# Antibody Fv variants against an Aureivirga heavy-metal-associated domain-containing protein

Target sequence: MKIQYFFILIFASLFFSCQSKETKPKETIKTEKQQTGIVQKTYKLDQFKQSCCIKIVDYSLKKIDGLEKIEADVKNQTLSVWYDSSKCDEAKIQEAINKTPYKIVK

Starting heavy and light chains, each numbered sequentially: VH: EVKLHQSGAELVNPGASVKISCKAPGYLSRWVFIEWVKQRPGHGLEWIGEIWTDNGKTNYNEKFKDKATFTADTSSNTAYMQLSSLTSDDSAVYYCAKDNMRYWGQGTTVTVSS VL: DIELTQSPSSMYASLGERVTITCKASQDVYSYLNWFQQKPGKSPKTLIYHTDNLEDGVPSRFSGSGSGQDYSLIISSLEFEDMGIYYCLQTYGDPLTFGGGTKLELK

All structures and binding effects described here were computed, and none was measured.

## Tyrosine in place of heavy Arg30, aspartate in place of heavy Phe33

Relative to the starting design, these two CDR-H1 mutations were predicted to be harmful. They exchanged a positive charge for a negative one and relocated an aromatic ring. Neither design had a reliable binding pose, so contacts could not explain the decline, and the starting design was kept.

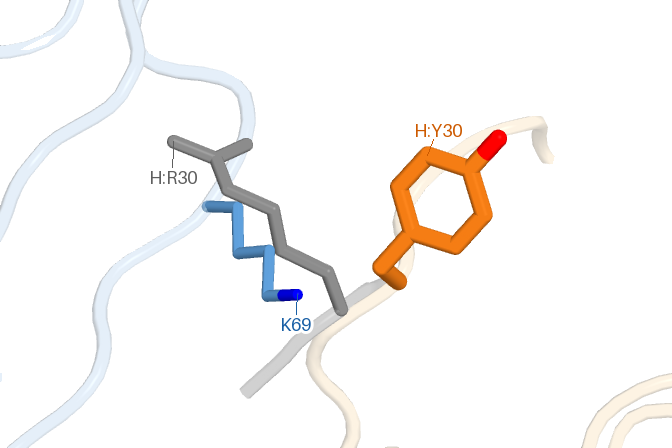
Tyrosine in place of heavy Arg30 near target Lys69, with the old binder laid onto the new pose (old side chain gray, new orange, target residues blue). Throughout, dashed lines are the polar contacts of just the one model drawn; the text follows the consensus of the predictions, so the two can differ.

## Glutamine in place of heavy Asn100, isoleucine in place of light Thr91

This change to CDR-H3 and CDR-L3 was predicted to be helpful and became the best design so far. A credible pose emerged, with heavy Gln100 against target Tyr59 and light Ile91 grazing target Ile56. A longer amide and a more hydrophobic side chain may suit this helix surface, though their contributions could not be separated.

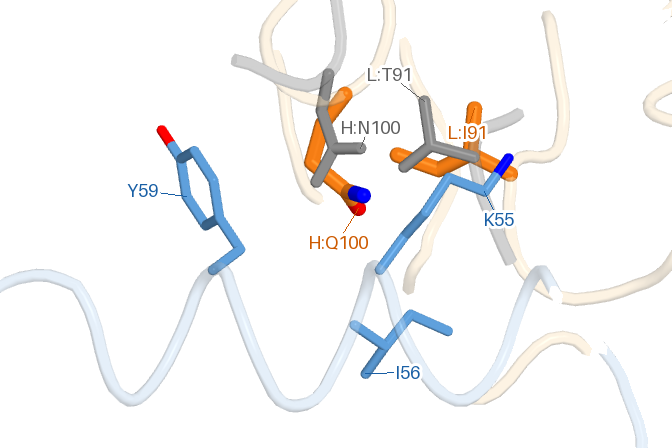
Glutamine in place of heavy Asn100 and isoleucine in place of light Thr91, with target Lys55, Ile56 and Tyr59.

## Leucine in place of light Tyr30, tyrosine in place of light Asp94

Together these mutations were predicted to be very harmful, and the pose became uncertain. In CDR-L1, Tyr30 had rested on target Pro101. In CDR-L3, Asp94 had packed against target Cys52 and hydrogen-bonded to its backbone, a role a bulky ring might fill poorly.

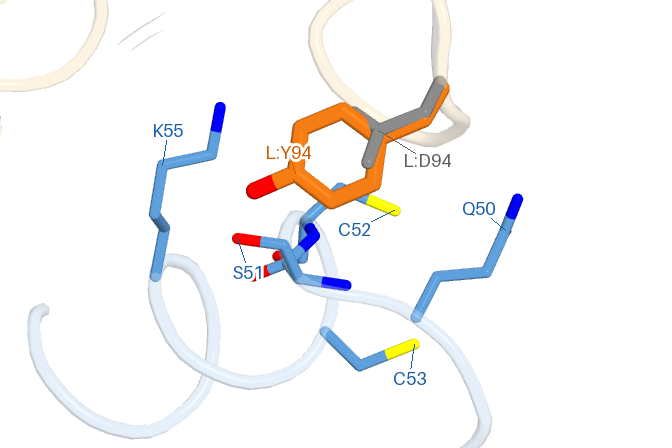
Tyrosine in place of light Asp94, laid onto the earlier design's pose, with target Gln50, Ser51, Cys52 and Lys55.

## Serine in place of light Tyr32

On its own, this CDR-L1 mutation was predicted to be highly harmful. Tyr32 had lain against target Ile56 and Pro101, spanning a helix and a loop. Serine left no dependable pose, probably because it was too small to cover that hydrophobic patch.

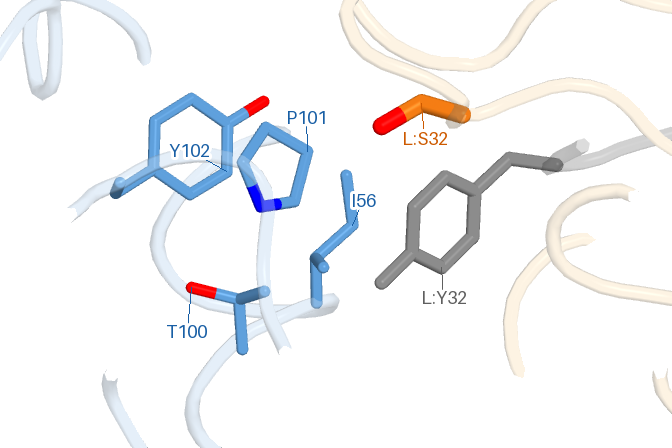
Serine in place of light Tyr32, with target Ile56, Thr100, Pro101 and Tyr102.

## Phenylalanine in place of light Tyr32, tyrosine in place of light Asp94

This variant was also predicted to be very harmful, and its placement on the target was unresolved. Phenylalanine preserved the ring that had met target Ile56 and Pro101, so suspicion fell on losing Asp94 and its bond to target Cys52. A role for the Tyr32 hydroxyl remained possible.

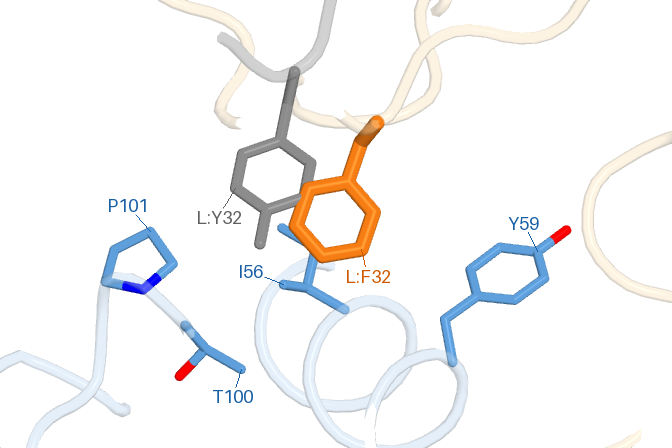
Phenylalanine in place of light Tyr32, with target Ile56, Tyr59 and Pro101.

## Arginine in place of light Tyr49

This framework mutation was predicted to be harmful. Tyr49 had only brushed target Tyr59, yet arginine left the pose in doubt. So small a contact did not explain the result, though a positive charge may be unwelcome near this lysine-bearing helix.

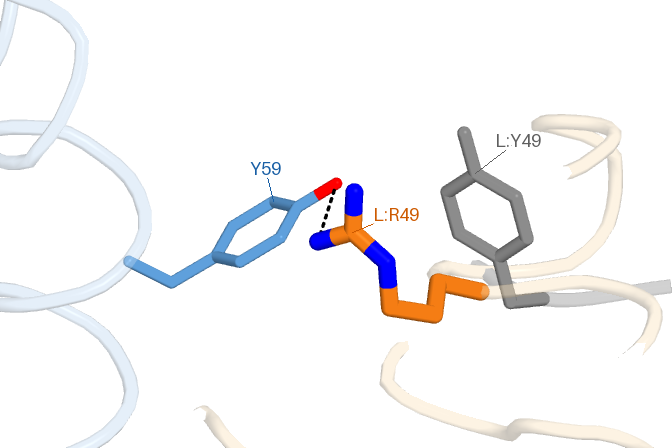
Arginine in place of light Tyr49, with target Tyr59.

## Aspartate in place of heavy Glu50

Shortening this CDR-H2 side chain was predicted to be very helpful, and the variant became the best design so far. Like glutamate, aspartate hydrogen-bonded to target Ser51 and both packed and formed a salt bridge with target Lys55. Elsewhere, heavy Glu35 gained packing on Lys55, and heavy Trp31 reached target Leu67. The shorter acid may have let the surrounding residues settle closer.

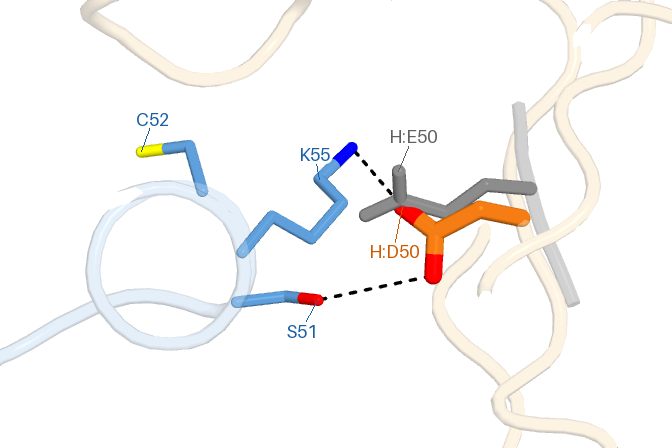
Aspartate in place of heavy Glu50, with target Ser51, Cys52 and Lys55.

## Arginine in place of heavy Asn59

Against the new best design so far, this CDR-H2 mutation was predicted to be strongly harmful. Arginine kept asparagine's packing on target Ser51 and added a hydrogen bond, but brought positive charge close to target Lys55. Heavy Gln100 gained a bond to that lysine's backbone, while heavy Glu35 lost its packing there. Light His50 also left target Tyr59, and light Asp94 lost its bond to target Cys52. Repulsion probably outweighed the new bonds.

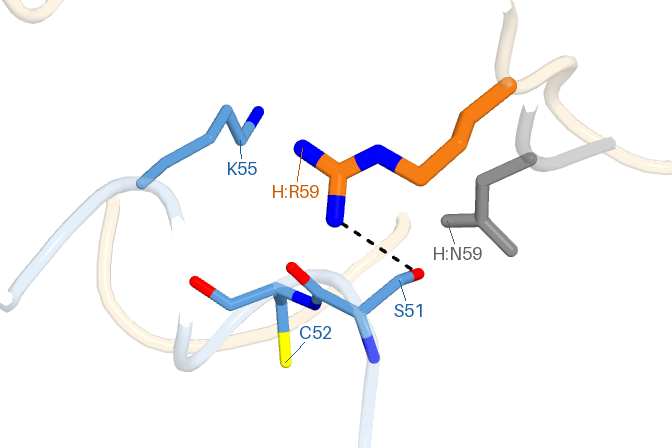
Arginine in place of heavy Asn59, with target Ser51, Cys52 and Lys55.

## Methionine in place of light Tyr30, aspartate in place of light Gly93

Predicted to be helpful, this pair was carried forward in the best design so far. Methionine packed on target Pro101 as tyrosine had, and Asp93 in CDR-L3, like glycine, only skimmed target Gln50 and Cys52. The similar contacts left the gain unexplained, and neither mutation could be credited alone.

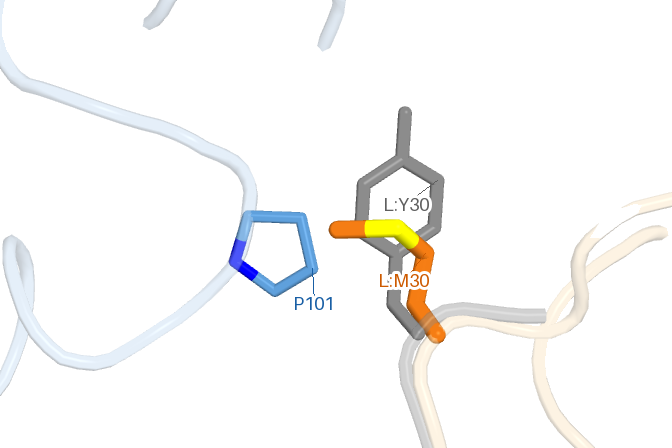
Methionine in place of light Tyr30, with target Pro101.

## Aspartate in place of heavy Leu28

This CDR-H1 mutation was predicted to be harmless, with no clear benefit, and was not kept. Neither side chain touched the target consistently, which may explain why such different chemistry was tolerated.

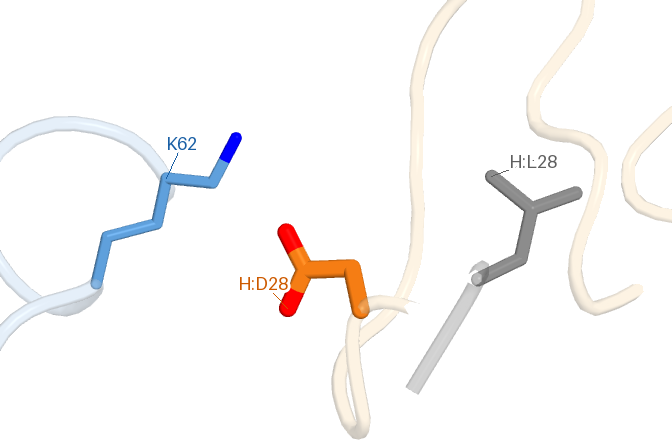
Aspartate in place of heavy Leu28, with target Lys62.

## Asparagine in place of heavy Asp50, aspartate in place of light Tyr92

The combination was predicted to be severely harmful. Neutral Asn50 kept the hydrogen bond to target Ser51 but lost the salt bridge and packing with target Lys55. In CDR-L3, Tyr92 had covered target Pro101, whereas aspartate made only glancing contacts with target Cys52, Ile56 and Tyr102. Despite new contacts elsewhere, heavy Phe33, Gln100 and Arg102 each lost packing on the target helix. Either the missing charge or the missing ring could have been responsible.

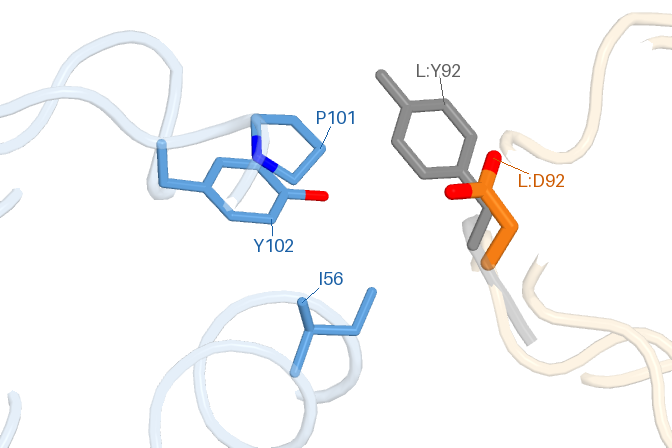
Aspartate in place of light Tyr92, with target Ile56, Pro101 and Tyr102.

## Glutamate in place of heavy Arg102, valine in place of light Tyr49

These mutations were predicted to be very harmful. Arg102 in CDR-H3 had packed on and hydrogen-bonded to target Tyr59. Glutamate instead paired with target Lys62, while heavy Asp99 lost its own salt bridge to that lysine, suggesting the two acids competed. Val49 packed on Tyr59 more fully than tyrosine had, but heavy Phe33 parted from target Asp58 and heavy Lys57 lost its bond to the backbone of target Ala72.

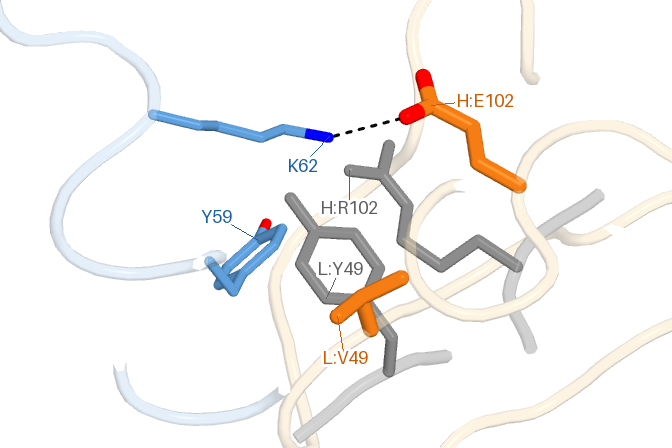
Glutamate in place of heavy Arg102 and valine in place of light Tyr49, with target Tyr59 and Lys62.

## Leucine in place of heavy Asp50, tyrosine in place of heavy Asp99

Removing both acids was predicted to be highly harmful. Leu50 still packed on target Lys55 but could neither pair with its charge nor bond to target Ser51. Tyr99 in CDR-H3 traded the salt bridge with target Lys62 for packing on target Tyr59. The pose shifted, and heavy Trp52 and Lys57 lost contacts with the target strand at Glu71 and Ala72. The salt bridges may have helped hold the Fv in register.

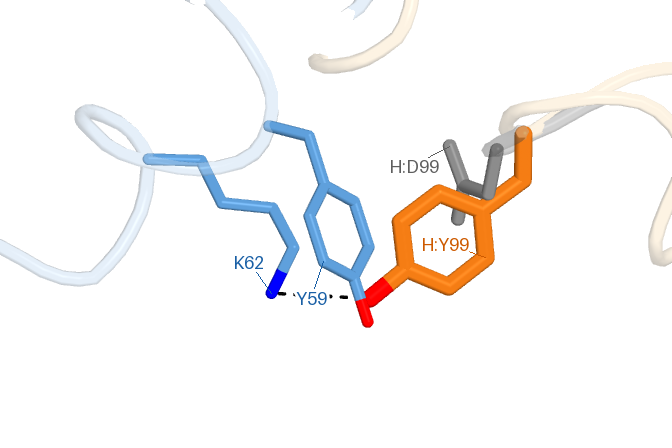
Tyrosine in place of heavy Asp99, with target Tyr59 and Lys62.

## Glutamate in place of heavy Arg102, proline in place of light Asp94

This pairing was predicted to be very harmful and yielded no trustworthy pose. It removed the arginine that had held target Tyr59. Asp94 had bonded to the backbone of target Ser51 and Cys52, and through its own backbone to target Gln50. Proline, lacking both a carboxylate and a backbone NH, was unlikely to reproduce that network.

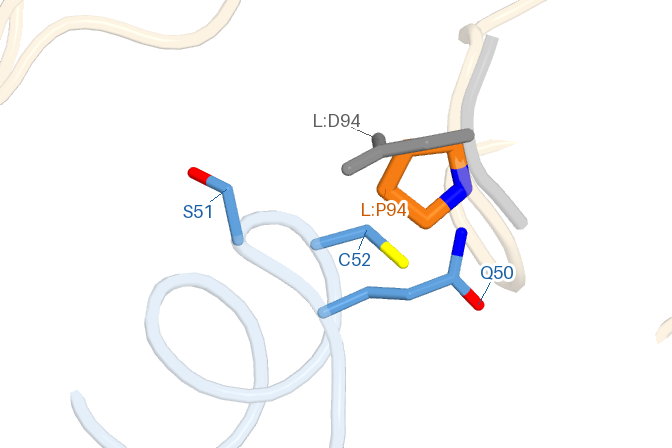
Proline in place of light Asp94, laid onto the earlier design's pose, with target Gln50, Ser51 and Cys52.

## Lysine in place of light Asp94

This charge reversal alone was predicted to be severely harmful, again leaving the pose uncertain. Target Ser51 and Cys52 lie at the start of a helix, where exposed backbone NH groups typically favor a small hydrogen-bond acceptor. Aspartate could fill that role, which would explain why lysine, tyrosine and proline all appeared in poorer variants.

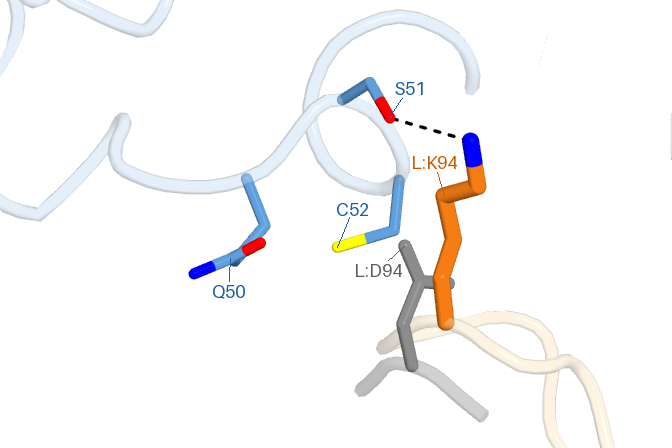
Lysine in place of light Asp94, with target Gln50, Ser51 and Cys52.

## Histidine in place of heavy Trp31

The smaller CDR-H1 ring was predicted to be harmless but no improvement, so tryptophan stayed. Both packed on target Asp58, Lys69 and Ile70. Histidine exchanged a hydrogen bond to Asp58 for one to the Ile70 backbone, and heavy Arg102 lost packing on target Tyr59. Either hydrogen-bonding ring seemed adequate here.

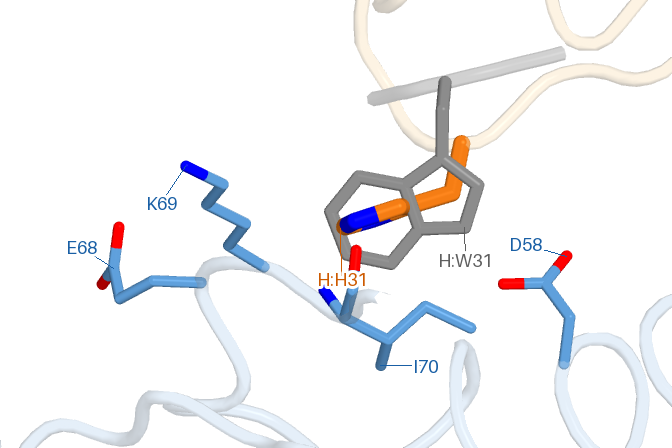
Histidine in place of heavy Trp31, with target Asp58, Lys69 and Ile70.

## Glutamate in place of heavy Asp50

Restoring the original residue was predicted to be very harmful. The bonds to target Ser51 and Lys55 survived, and light Asp94 gained a salt bridge to Lys55. However, heavy Glu35 lost packing on that lysine, heavy Phe33 left target Ile54, and heavy Trp52 lost target Glu71 while gaining Ser51. Length evidently mattered even with the charge unchanged.

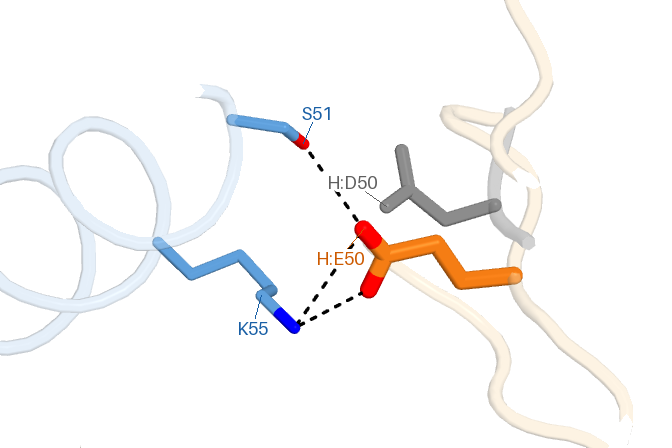
Glutamate in place of heavy Asp50, with target Ser51 and Lys55.

## Phenylalanine in place of heavy Trp52, aspartate in place of heavy Gln100

Shrinking these two side chains was predicted to be strongly harmful. Trp52 in CDR-H2 had spanned target Ile54, Ile70, Glu71 and Ala72, whereas phenylalanine only grazed Ile70. Asp100 kept glutamine's contact with target Tyr59 but not Ile56, and heavy Lys57 lost its bond to Ala72. Reduced coverage at either site could account for the decline.

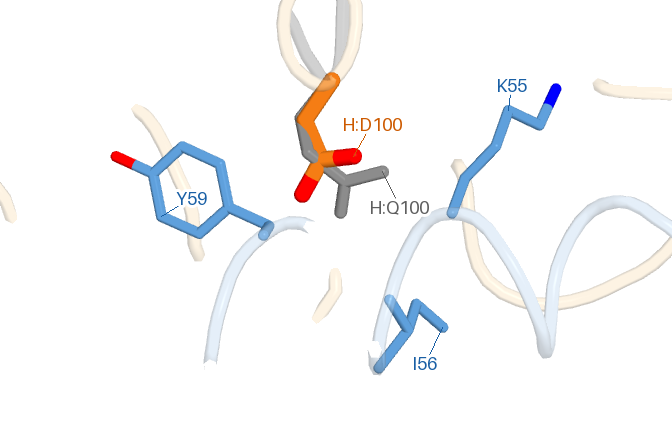
Aspartate in place of heavy Gln100, with target Lys55, Ile56 and Tyr59.

## The best design overall

The final design carried heavy Asp50 and Gln100 with light Met30, Ile91 and Asp93. It was predicted to bind far better than the start, with a confidently modelled interface.

Final sequences: VH: EVKLHQSGAELVNPGASVKISCKAPGYLSRWVFIEWVKQRPGHGLEWIGDIWTDNGKTNYNEKFKDKATFTADTSSNTAYMQLSSLTSDDSAVYYCAKDQMRYWGQGTTVTVSS VL: DIELTQSPSSMYASLGERVTITCKASQDVMSYLNWFQQKPGKSPKTLIYHTDNLEDGVPSRFSGSGSGQDYSLIISSLEFEDMGIYYCLQIYDDPLTFGGGTKLELK

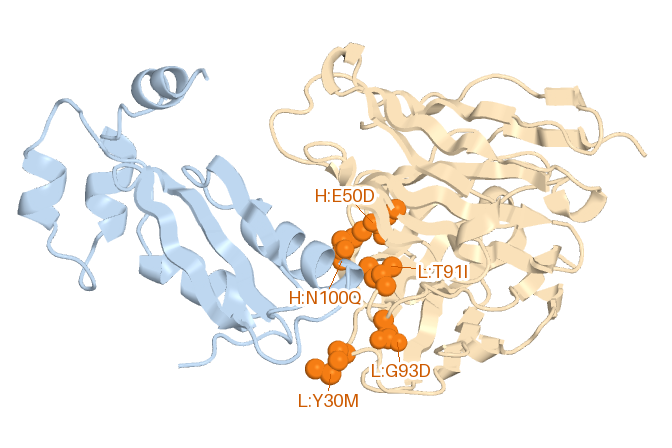
The whole final complex, with the target pale blue, the binder pale orange and side chains differing from the start as orange spheres.

## What the target wants from a binder

The predictions favored acids along the target helix: heavy Asp50 and Glu35 at Lys55, heavy Asp99 at Lys62, and light Asp94 at the backbone of Ser51 and Cys52. Single mutations most clearly supported a short acid at heavy 50 and aspartate at light 94. Target Asp58 took the opposite charge, heavy Arg30.

They also favored broad packing: heavy Trp52 between helix and strand, heavy Phe33 on the helix, tryptophan or histidine at heavy 31, and light Tyr32, Tyr92 and Met30 around target Pro101. Heavy Gln100 and Arg102 covered target Tyr59. Apart from positions 31 and 32, this support came from modelled contacts and paired mutations.

The predictions argued against positive charge at heavy 59 or light 49 and 94, a longer acid at heavy 50, and a small residue at light 32. New hydrogen bonds or salt bridges did not rescue variants that loosened existing packing.